# Side-chain replacements in a minibinder against quinol monooxygenase YgiN

A proline marks this site on the quinol monooxygenase YgiN from Celerinatantimonas. Its rigid ring sits in a loop that links a helix to a strand, with both charged and hydrophobic side chains nearby. The binder facing it is a helical miniprotein of 92 residues. Every structure and outcome here is a computed prediction, and nothing comes from a binding measurement.

Target sequence: MLLAPNDTIRVIALAHAKEGQRDALKQAFIQIIDKVRQEDGCLGYQFHVDQSDPNQFLMDEIWRDQAALDKHGQTDYFLNLVKTIEPLLAEPLLVRVFSPIY

Starting binder: SALRRELERLFKNYIASSYLGMLMHRVAEAGRAEELAEELHRARSDEEVERIVRRYARRYLADLDPDDRETATRVFIMHVKYAKRQEARAAQ

The predicted pose of the binder on its target:
């Protein structure tokens, strides 16, 4: 295969709400989606709910490169999101960062 | 181990300047990442984890607003507790 390496980064973030907090957690994420999608380095940002657990959410993110992801993490609205959702989470926000290999 | 993998992930998140990795990155910059990892590994209770993390946060996050320091501290504590529970489950 002669394709050049792809610098894009996929991020999967899992957020699990405490019982009774799913609506608050959901709305906190929804409030920033338009801003995140407008970031120059954001190539995808889609919010999902687990089909079997209504308290479990997933954000599927695609960033142009590591610098774009780093800039996203510095935004006021993302820092505020983390502060807002921390007391709503049953477990830590689980973030996994992937590079394409095919 | 689950704890060490999680600490490595938190270190990478500091580059994004989020609360998720802030403490780990500062501790690593001070050359104390392994010491922190060993203390957390040996901790036998959630209370001990909290004491260890808050001691490091007092030293390495002292420049932050109290609100921001508490957020970064609580996020780090949650991650450590989660990782230690995953280690316990895997050992069964």
């Amino acid at each position: 295969m002669l394709l050049a390496p792809n610098d894009t980064i996929r991020v999967i973030a899992l957020a699990h709400a405490k019982e009774g907090q799913r609506d608050a957690l959901k709305q906190a994420f929804i409030q920033i989606i338009d801003k995140v999608r407008q970031e120059d380095g954001c190539l995808g940002y889609q919010f999902h709910v687990d089909q079997s657990d209504p308290n479990q959410f997933l954000m599927d993110e695609i960033w142009r490169d590591q610098a774009a992801l780093d800039k996203h993490g510095q935004t006021d609205y993302f820092l505020n999101l983390v502060k807002t959702i921390e007391p709503l989470l049953a477990e830590p926000l689980l973030v996994r960062v992937f590079s394409p290999i095919y | 181990s689950a704890l060490r993998r999680e600490l490595e992930r938190l270190f990478k998140n500091y580059i994004a300047s989020s609360y998720l990795g802030m403490l780990m990155h500062r501790v690593a910059e001070a050359g104390r990442a392994e010491e922190l990892a060993e203390e957390l590994h040996r901790a036998r209770s959630d209370e001990e984890v909290e004491r260890i993390v808050r001691r490091y946060a007092r030293r390495y996050l002292a420049d932050l607003d109290p609100d921001d320091r508490e957020t970064a501290t609580r996020v780090f504590i949650m991650h450590v507790k989660y990782a230690k529970r995953q280690e316990a489950r895997a050992a069964q």

That proline is the target's Pro92, and at the start the binder's Met78, His79 and Tyr82 gather around it from helix 5. Earlier in that binder helix, Asp68 and Arg74 form salt bridges with the target's Lys83 and Glu86, respectively. Tyr19 in binder helix 2 lies against the target's Leu79, Val82 and Lys83, while binder helix 1 meets the target's Asp70, Gln74 and Arg96.

All replacements are in the binder. Each round modifies the current lead, meaning the best design so far, and is judged against it.

## Round 1: S17H/Y82V

The pair S17H/Y82V comes out behind in the prediction. In helix 1, Ser17 hydrogen-bonds to the target's Gln74, whereas histidine only rests against it. In helix 5, Tyr82 covers the target's Glu91 and Pro92, but the shorter valine reaches only the proline. The binder's Met78 also loses the target's Leu89. Either replacement could be responsible, and the starting design remains the current lead.

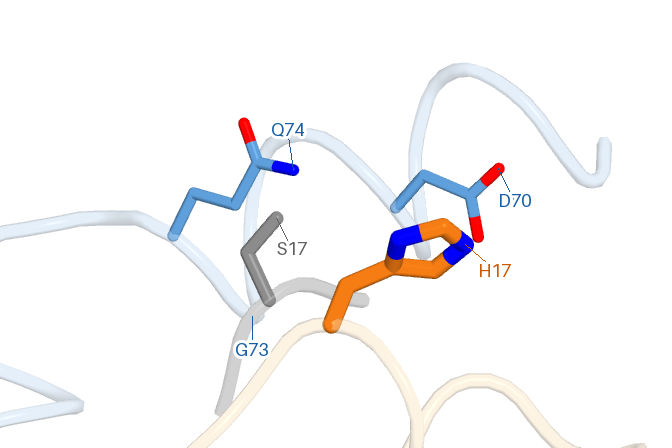
S17H beside the target's Asp70, Gly73 and Gln74, with the old side chain in gray, the new one in orange and target residues in blue. Only one of the repeated predictions is pictured each time, with dashes for its possible hydrogen bonds; the text follows the consensus of the predictions, so the two can differ.

## Round 2: A16S

A16S lands far behind in the prediction. Neither alanine nor serine at this helix 1 position keeps a contact with the target, although neighboring Ser17 loses its hydrogen bond to the target's Gln74. Serine is more polar than alanine and less favorable in a helix, so it may unsettle the binder locally. The contacts alone do not explain so large a drop.

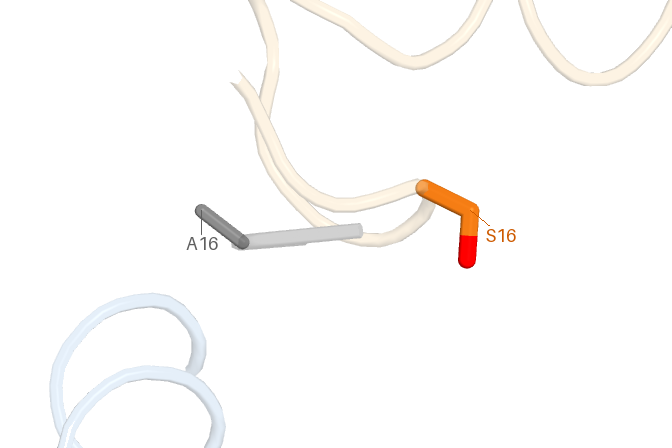
A16S with the old binder laid onto the new pose, and no target residue near enough to draw.

## Round 3: R74P/M78L

With R74P/M78L, the design falls far behind in the prediction. In the current lead, Arg74 pairs with the target's Glu86, and Met78 lies across the target's Leu89, Glu91 and Pro92. The variant cannot be placed reliably on the target, so its contacts are unknown. Proline removes a positive charge and probably disrupts the backbone hydrogen bonding of helix 5, but this round cannot separate its effect from that of leucine.

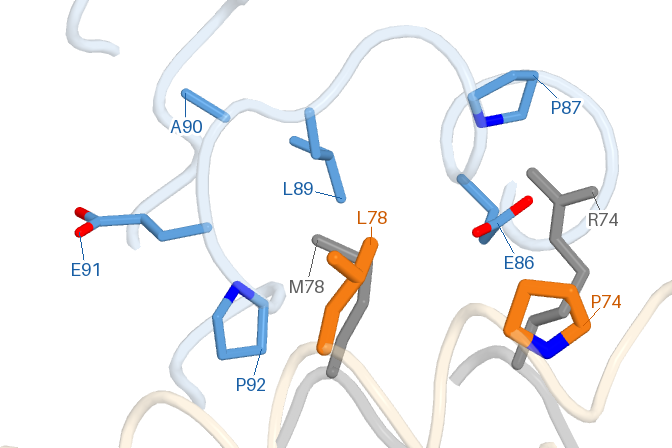
R74P/M78L laid onto the earlier design's pose, near the target's Glu86, Leu89, Glu91 and Pro92.

## Round 4: E6W/R74K

E6W/R74K comes out far behind in the prediction. Position 6 in helix 1 has no lasting target contact as either glutamate or tryptophan. Lys74 still touches the target's Glu86 but lacks arginine's salt bridge. Elsewhere, the binder's Arg9 leaves the target's Arg96, and its Ile15 picks up the target's Leu69. Arginine's longer reach and broad guanidinium group may suit the glutamate better, though the bulky tryptophan could share the blame.

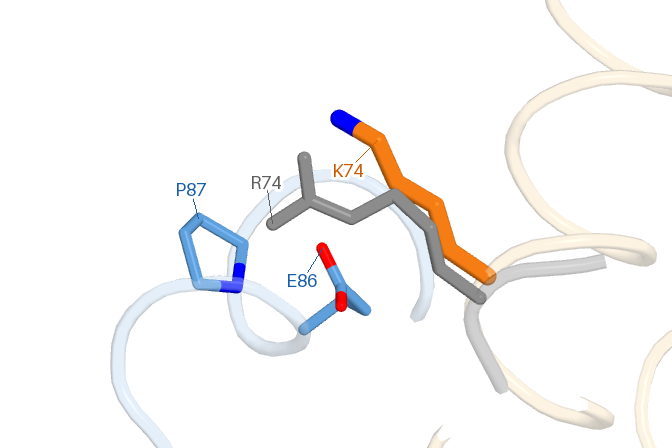
R74K next to the target's Glu86 and Pro87.

## Round 5: D68Y

The prediction puts D68Y far behind the current lead. Asp68 in helix 5 forms a salt bridge with the target's Lys83, and tyrosine substitutes a large neutral ring for that small acidic group. No dependable bound arrangement emerges for the variant. Loss of the charge pair is a reasonable suspect, as is the added bulk.

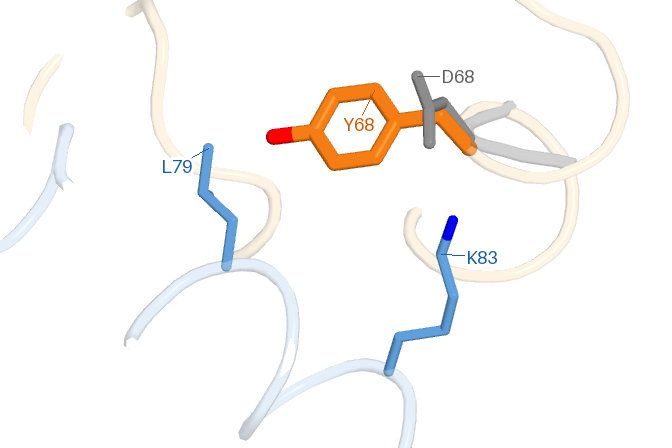
D68Y laid onto the earlier design's pose, with the target's Leu79 and Lys83.

## Round 6: M78L

On its own, M78L finishes far behind in the prediction. Methionine settles against the target's Leu89, Glu91 and Pro92, while leucine merely grazes the target's Glu86 and Pro92. Both side chains are hydrophobic, so shape is the likely difference: a flexible, unbranched chain can follow the loop where a shorter, forked one cannot. A large drop like that of round 3 therefore does not require the proline. The starting design is still the current lead.

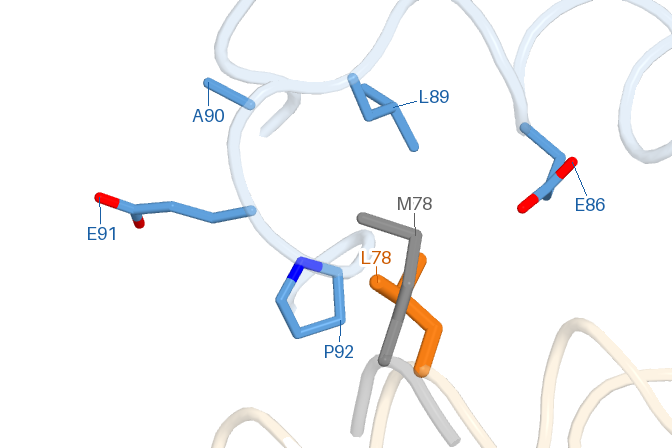
M78L facing the target's Glu86, Leu89, Ala90, Glu91 and Pro92.

## Round 7: S17Y/V75M

The pair S17Y/V75M comes out ahead in the prediction. In helix 5, Val75 touches only the target's Glu86, while methionine also reaches the target's Val82. Tyr17 gives up serine's hydrogen bond to the target's Gln74 and just brushes the target's Leu69 and Phe78. The binder's Met78 and Tyr82 lose the target's Leu89 and Glu91, respectively.

Extra hydrophobic packing by methionine is a plausible source of the gain, but neither replacement is tested alone. Both are carried forward in the current lead.

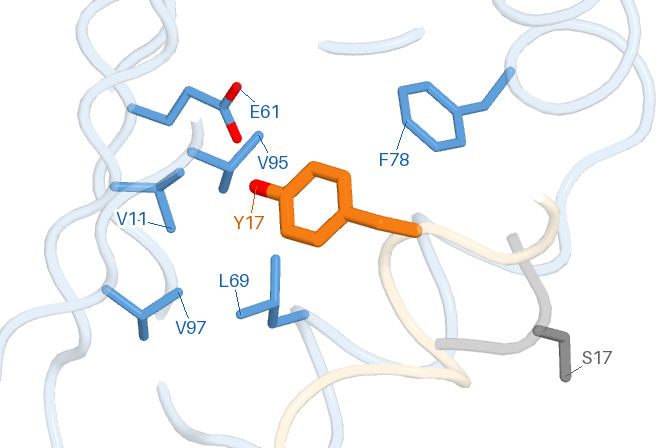
S17Y with the old binder laid onto the new pose, among target residues including Leu69, Phe78, Val95 and Val97.

## Round 8: E6V

E6V leaves the design far behind in the prediction. In the current lead, Glu6 makes a salt bridge with the target's Arg96 that the starting design lacks, so a residue's role can change without that residue being replaced. Valine has no charge to offer and holds no target contact. The binder's Asn13 also comes off the target's Val97, which suggests that the bridge helps hold helix 1 beside the strand.

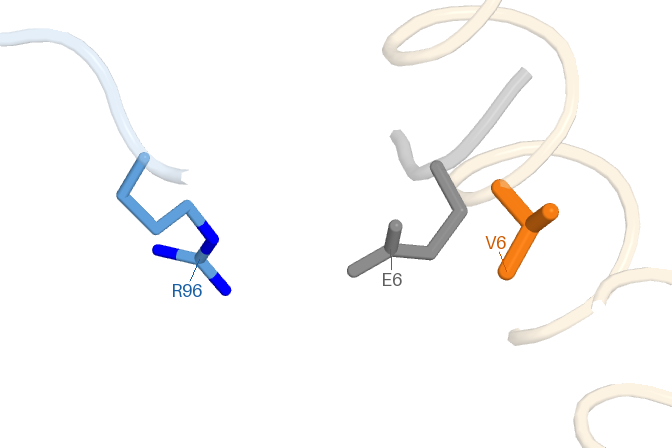
E6V and the target's Arg96.

## Round 9: I15E

In the prediction, I15E ends up behind the current lead. Ile15 in helix 1 has no persistent target contact at this stage, and glutamate gains none, so the contacts do not explain the result. A charge may simply be unwelcome where the binder had a hydrophobic side chain.

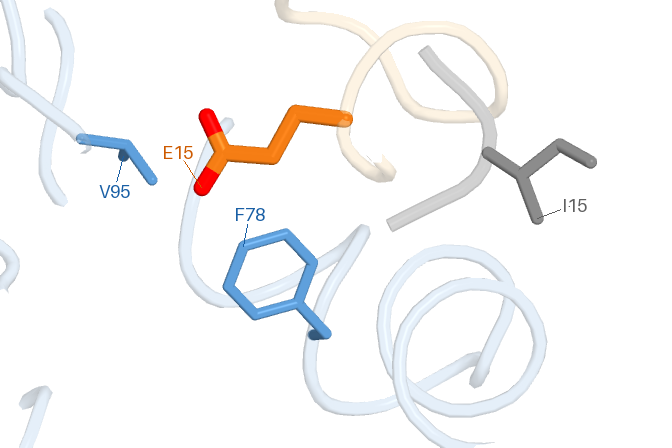
I15E with the old binder laid onto the new pose, shown with the target's Phe78 and Val95.

## Round 10: R9S

R9S comes out behind in the prediction. Arg9 in helix 1 lies against the target's Arg96, bringing positive charges close together. Serine removes that apparent repulsion but only skims the target's Val95 and Arg96. Arginines can stack, and the binder's nearby Glu6 may offset their charge, so the packing is probably worth more than the repulsion costs.

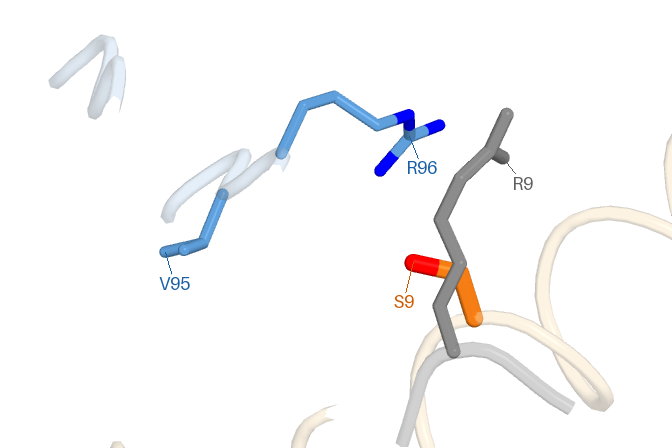
R9S opposite the target's Val95 and Arg96.

## Round 11: E6D

The replacement E6D falls far behind in the prediction. Aspartate keeps the negative charge but is a methylene shorter, and the salt bridge to the target's Arg96 disappears. The binder's His79 also loses its packing on the target's Pro92 and its hydrogen bond to the backbone of the target's Leu93.

New contacts from the binder's Tyr14, Met78 and Tyr82 to the target's Gly73, Leu89 and Glu91, respectively, do not compensate. Together with E6V, this suggests that position 6 needs reach as well as charge.

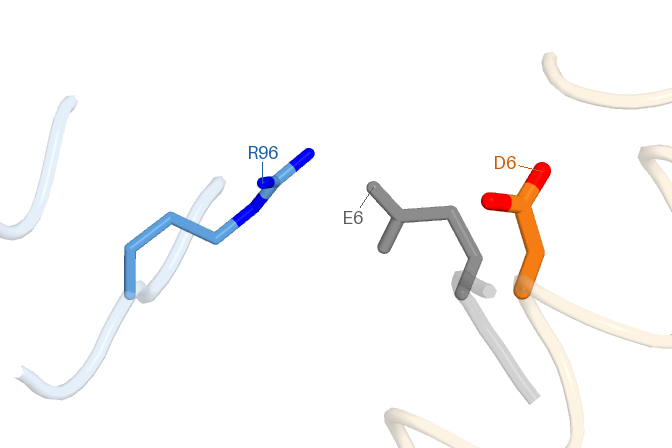
E6D shown with the target's Arg96.

## Round 12: L20Q

The prediction places L20Q ahead. Leu20 in helix 2 makes hydrophobic contact with the target's Val82 and Leu93. Glutamine lets go of Val82 but stays against Leu93 and hydrogen-bonds to its backbone. The binder's Tyr17 also gains a hydrogen bond to the backbone of the target's Val95, and its Arg85 forms a salt bridge with the target's Glu91.

Even a hydrophobic residue has polar backbone groups, and an amide side chain seems well suited to the one accessible here. L20Q joins S17Y/V75M in the current lead.

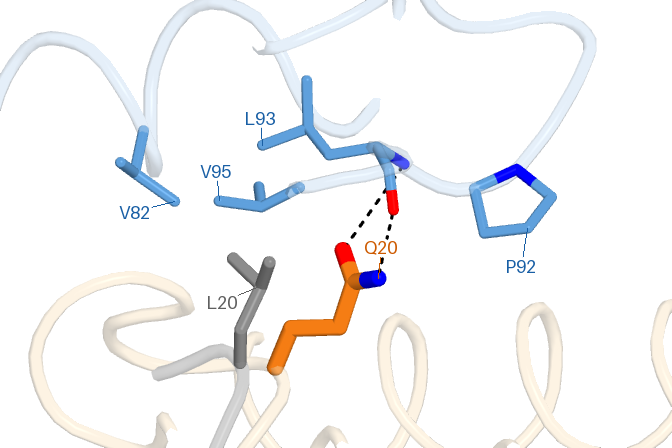
L20Q among the target's Val82, Pro92, Leu93 and Val95.

## Round 13: Y17F

With Y17F, the design drops behind in the prediction. Tyr17 rests on the target's Val95 and hydrogen-bonds both to that residue's backbone and to the target's Arg96. Phenylalanine preserves the packing but makes neither bond. Since the side chains differ only by a hydroxyl, this is good evidence that the polar tip contributes.

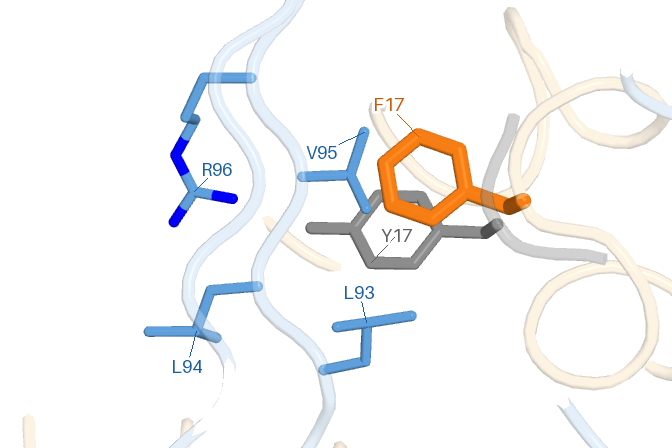
Y17F alongside the target's Leu93, Leu94, Val95 and Arg96.

## Round 14: Q20H/D68K

Q20H/D68K finishes far behind in the prediction, and the variant has no trustworthy placement on the target. Histidine may be unable to reproduce the hydrogen bond from Gln20 to the backbone of the target's Leu93. Lys68 would meanwhile present a positive charge to the target's Lys83, where aspartate forms a salt bridge. That reading agrees with D68Y, but the two replacements cannot be disentangled here.

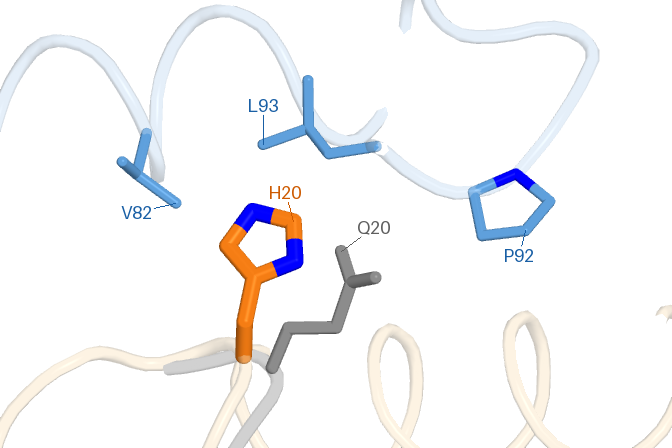
Q20H laid onto the earlier design's pose, near the target's Val82, Pro92 and Leu93.

## Round 15: F11Y

F11Y comes out ahead in the prediction. Neither ring at this helix 1 position stays in contact with the target, and the only added contact is between the binder's Gln20 and the target's Pro92. The hydroxyl may adjust how the binder's helices sit, but the contacts give no direct explanation. The current lead now carries F11Y/S17Y/L20Q/V75M.

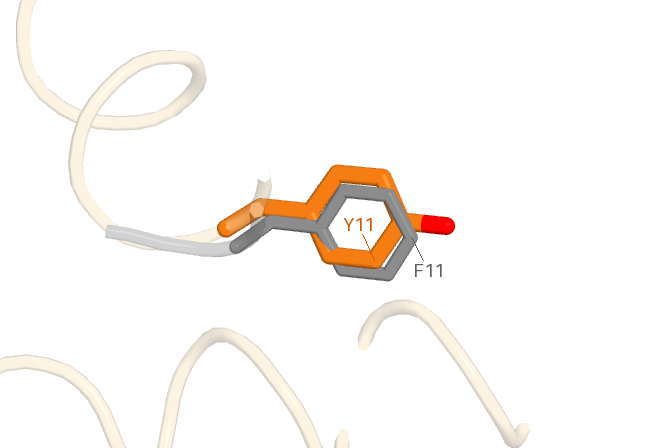
F11Y, with no target residue close enough to be shown.

## Round 16: Y19F/M78W

The combination Y19F/M78W lands far behind in the prediction. Phe19 keeps tyrosine's contacts with the target's Leu79, Val82 and Lys83. Trp78 retains methionine's loop contacts and adds the target's Glu86, while the binder's Tyr82 regains the target's Glu91.

However, the binder's Gln20 stops packing against the target's Pro92 and Leu93, as does its Arg74 against the target's Glu86. The large indole may crowd its neighbors, although the missing hydroxyl at position 19 could also matter.

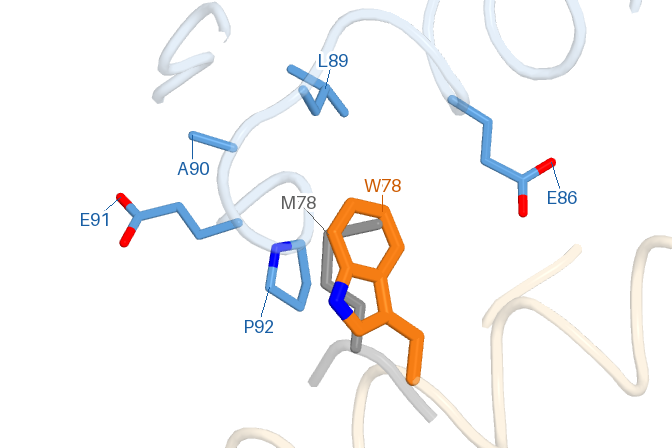
M78W against the target's Glu86, Leu89, Ala90, Glu91 and Pro92.

## Round 17: M24L

M24L puts the design behind in the prediction. Position 24 in helix 2 has no regular target contact before or after. The binder's Ala16 gains the target's Leu69, but its Tyr17, Gln20 and Met75 lose the target's Leu94, Pro92 and Leu93, respectively. These scattered changes suggest that altered packing within the binder carries through to the interface.

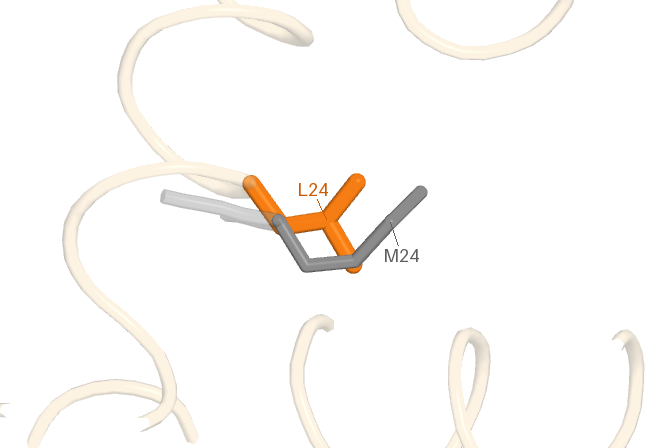
M24L, with no target residue within drawing distance.

## Round 18: Y17K

In the prediction, Y17K comes out far behind. Tyr17 lies along the target's Leu94 and Val95 and hydrogen-bonds to the Val95 backbone, whereas lysine makes only glancing contact with the target's Gln74 and Leu79. The binder's Ile15, Gln20 and Met75 also lose the target's Asp70, Pro92 and Leu93, respectively. Set beside the milder setback from Y17F, this suggests that the ring matters as well as the hydroxyl.

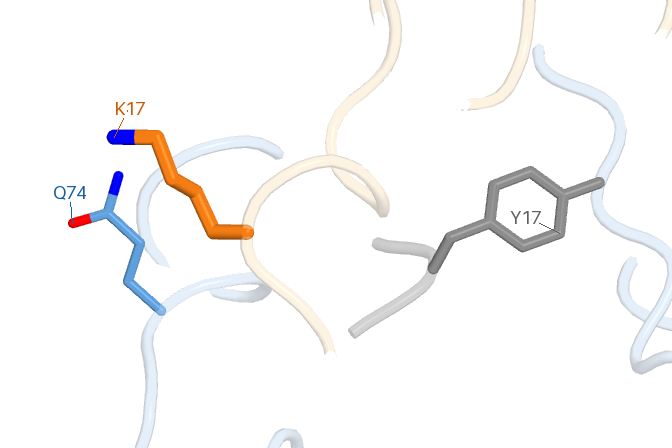
Y17K with the old binder laid onto the new pose, near the target's Gln74.

## Round 19: R74I

R74I ends far behind in the prediction. Isoleucine still touches the target's Glu86 but cannot form a salt bridge, and the binder shifts on the target. Its Tyr14 meets the target's Leu69 and Val95, and its Tyr17 trades the target's Leu94 for Gln74. The binder's Asn13 and Ile15 lose the target's Val97 and Asp70, respectively. Arginine's charge pair probably helps position the whole binder, which also fits the variants containing lysine or proline here.

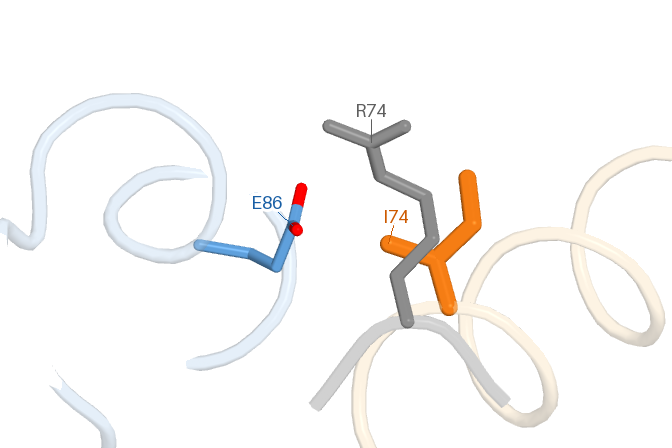
R74I beside the target's Glu86.

## The final design

The best design overall is the one from round 15, F11Y/S17Y/L20Q/V75M. It comes out far ahead of the start in the prediction, and its interface is modelled with confidence.

Final binder: SALRRELERLYKNYIAYSYQGMLMHRVAEAGRAEELAEELHRARSDEEVERIVRRYARRYLADLDPDDRETATRMFIMHVKYAKRQEARAAQ

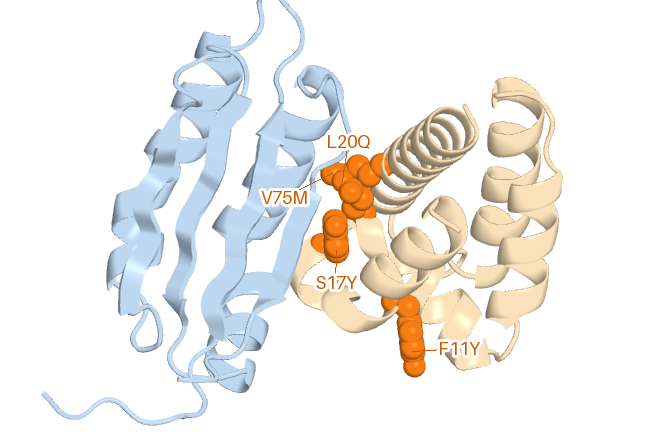
The whole final complex, with the target in pale blue, the binder in pale orange and the side chains that differ from the start as orange spheres.

## What this target wants from a binder

The predictions favor charged partners with suitable reach: binder Glu6 for the target's Arg96, Asp68 for its Lys83 and Arg74 for its Glu86. In the final model, the binder's Asp67 and Arg85 add bridges to the target's Lys83 and Glu91, though neither position is tested.

Along the target's strand and the loop leading into it, they favor side chains that both pack and hydrogen-bond to the backbone. The binder's Tyr17 does this at the target's Val95, and its Gln20 at the target's Leu93.

For nonpolar packing, they favor flexible methionine at binder position 78, which surrounds the target's Pro92 together with the binder's His79 and Tyr82. The binder's Tyr19 and Met75 cover the target's Val82, although their individual contributions are not isolated. Among binder positions with little or no direct contact, Tyr11, Ile15, Ala16 and Met24 are preferred over the alternatives tried.

The predictions argue against shortening or neutralizing the tested salt-bridge partners, removing the ring or hydroxyl from Tyr17, and putting leucine at position 78. Proline in helix 5 and tryptophan at 78 are suspect too, though each is seen only with another replacement. The binder's Arg9 is better kept than cut back to serine, even though it faces a like charge on the target.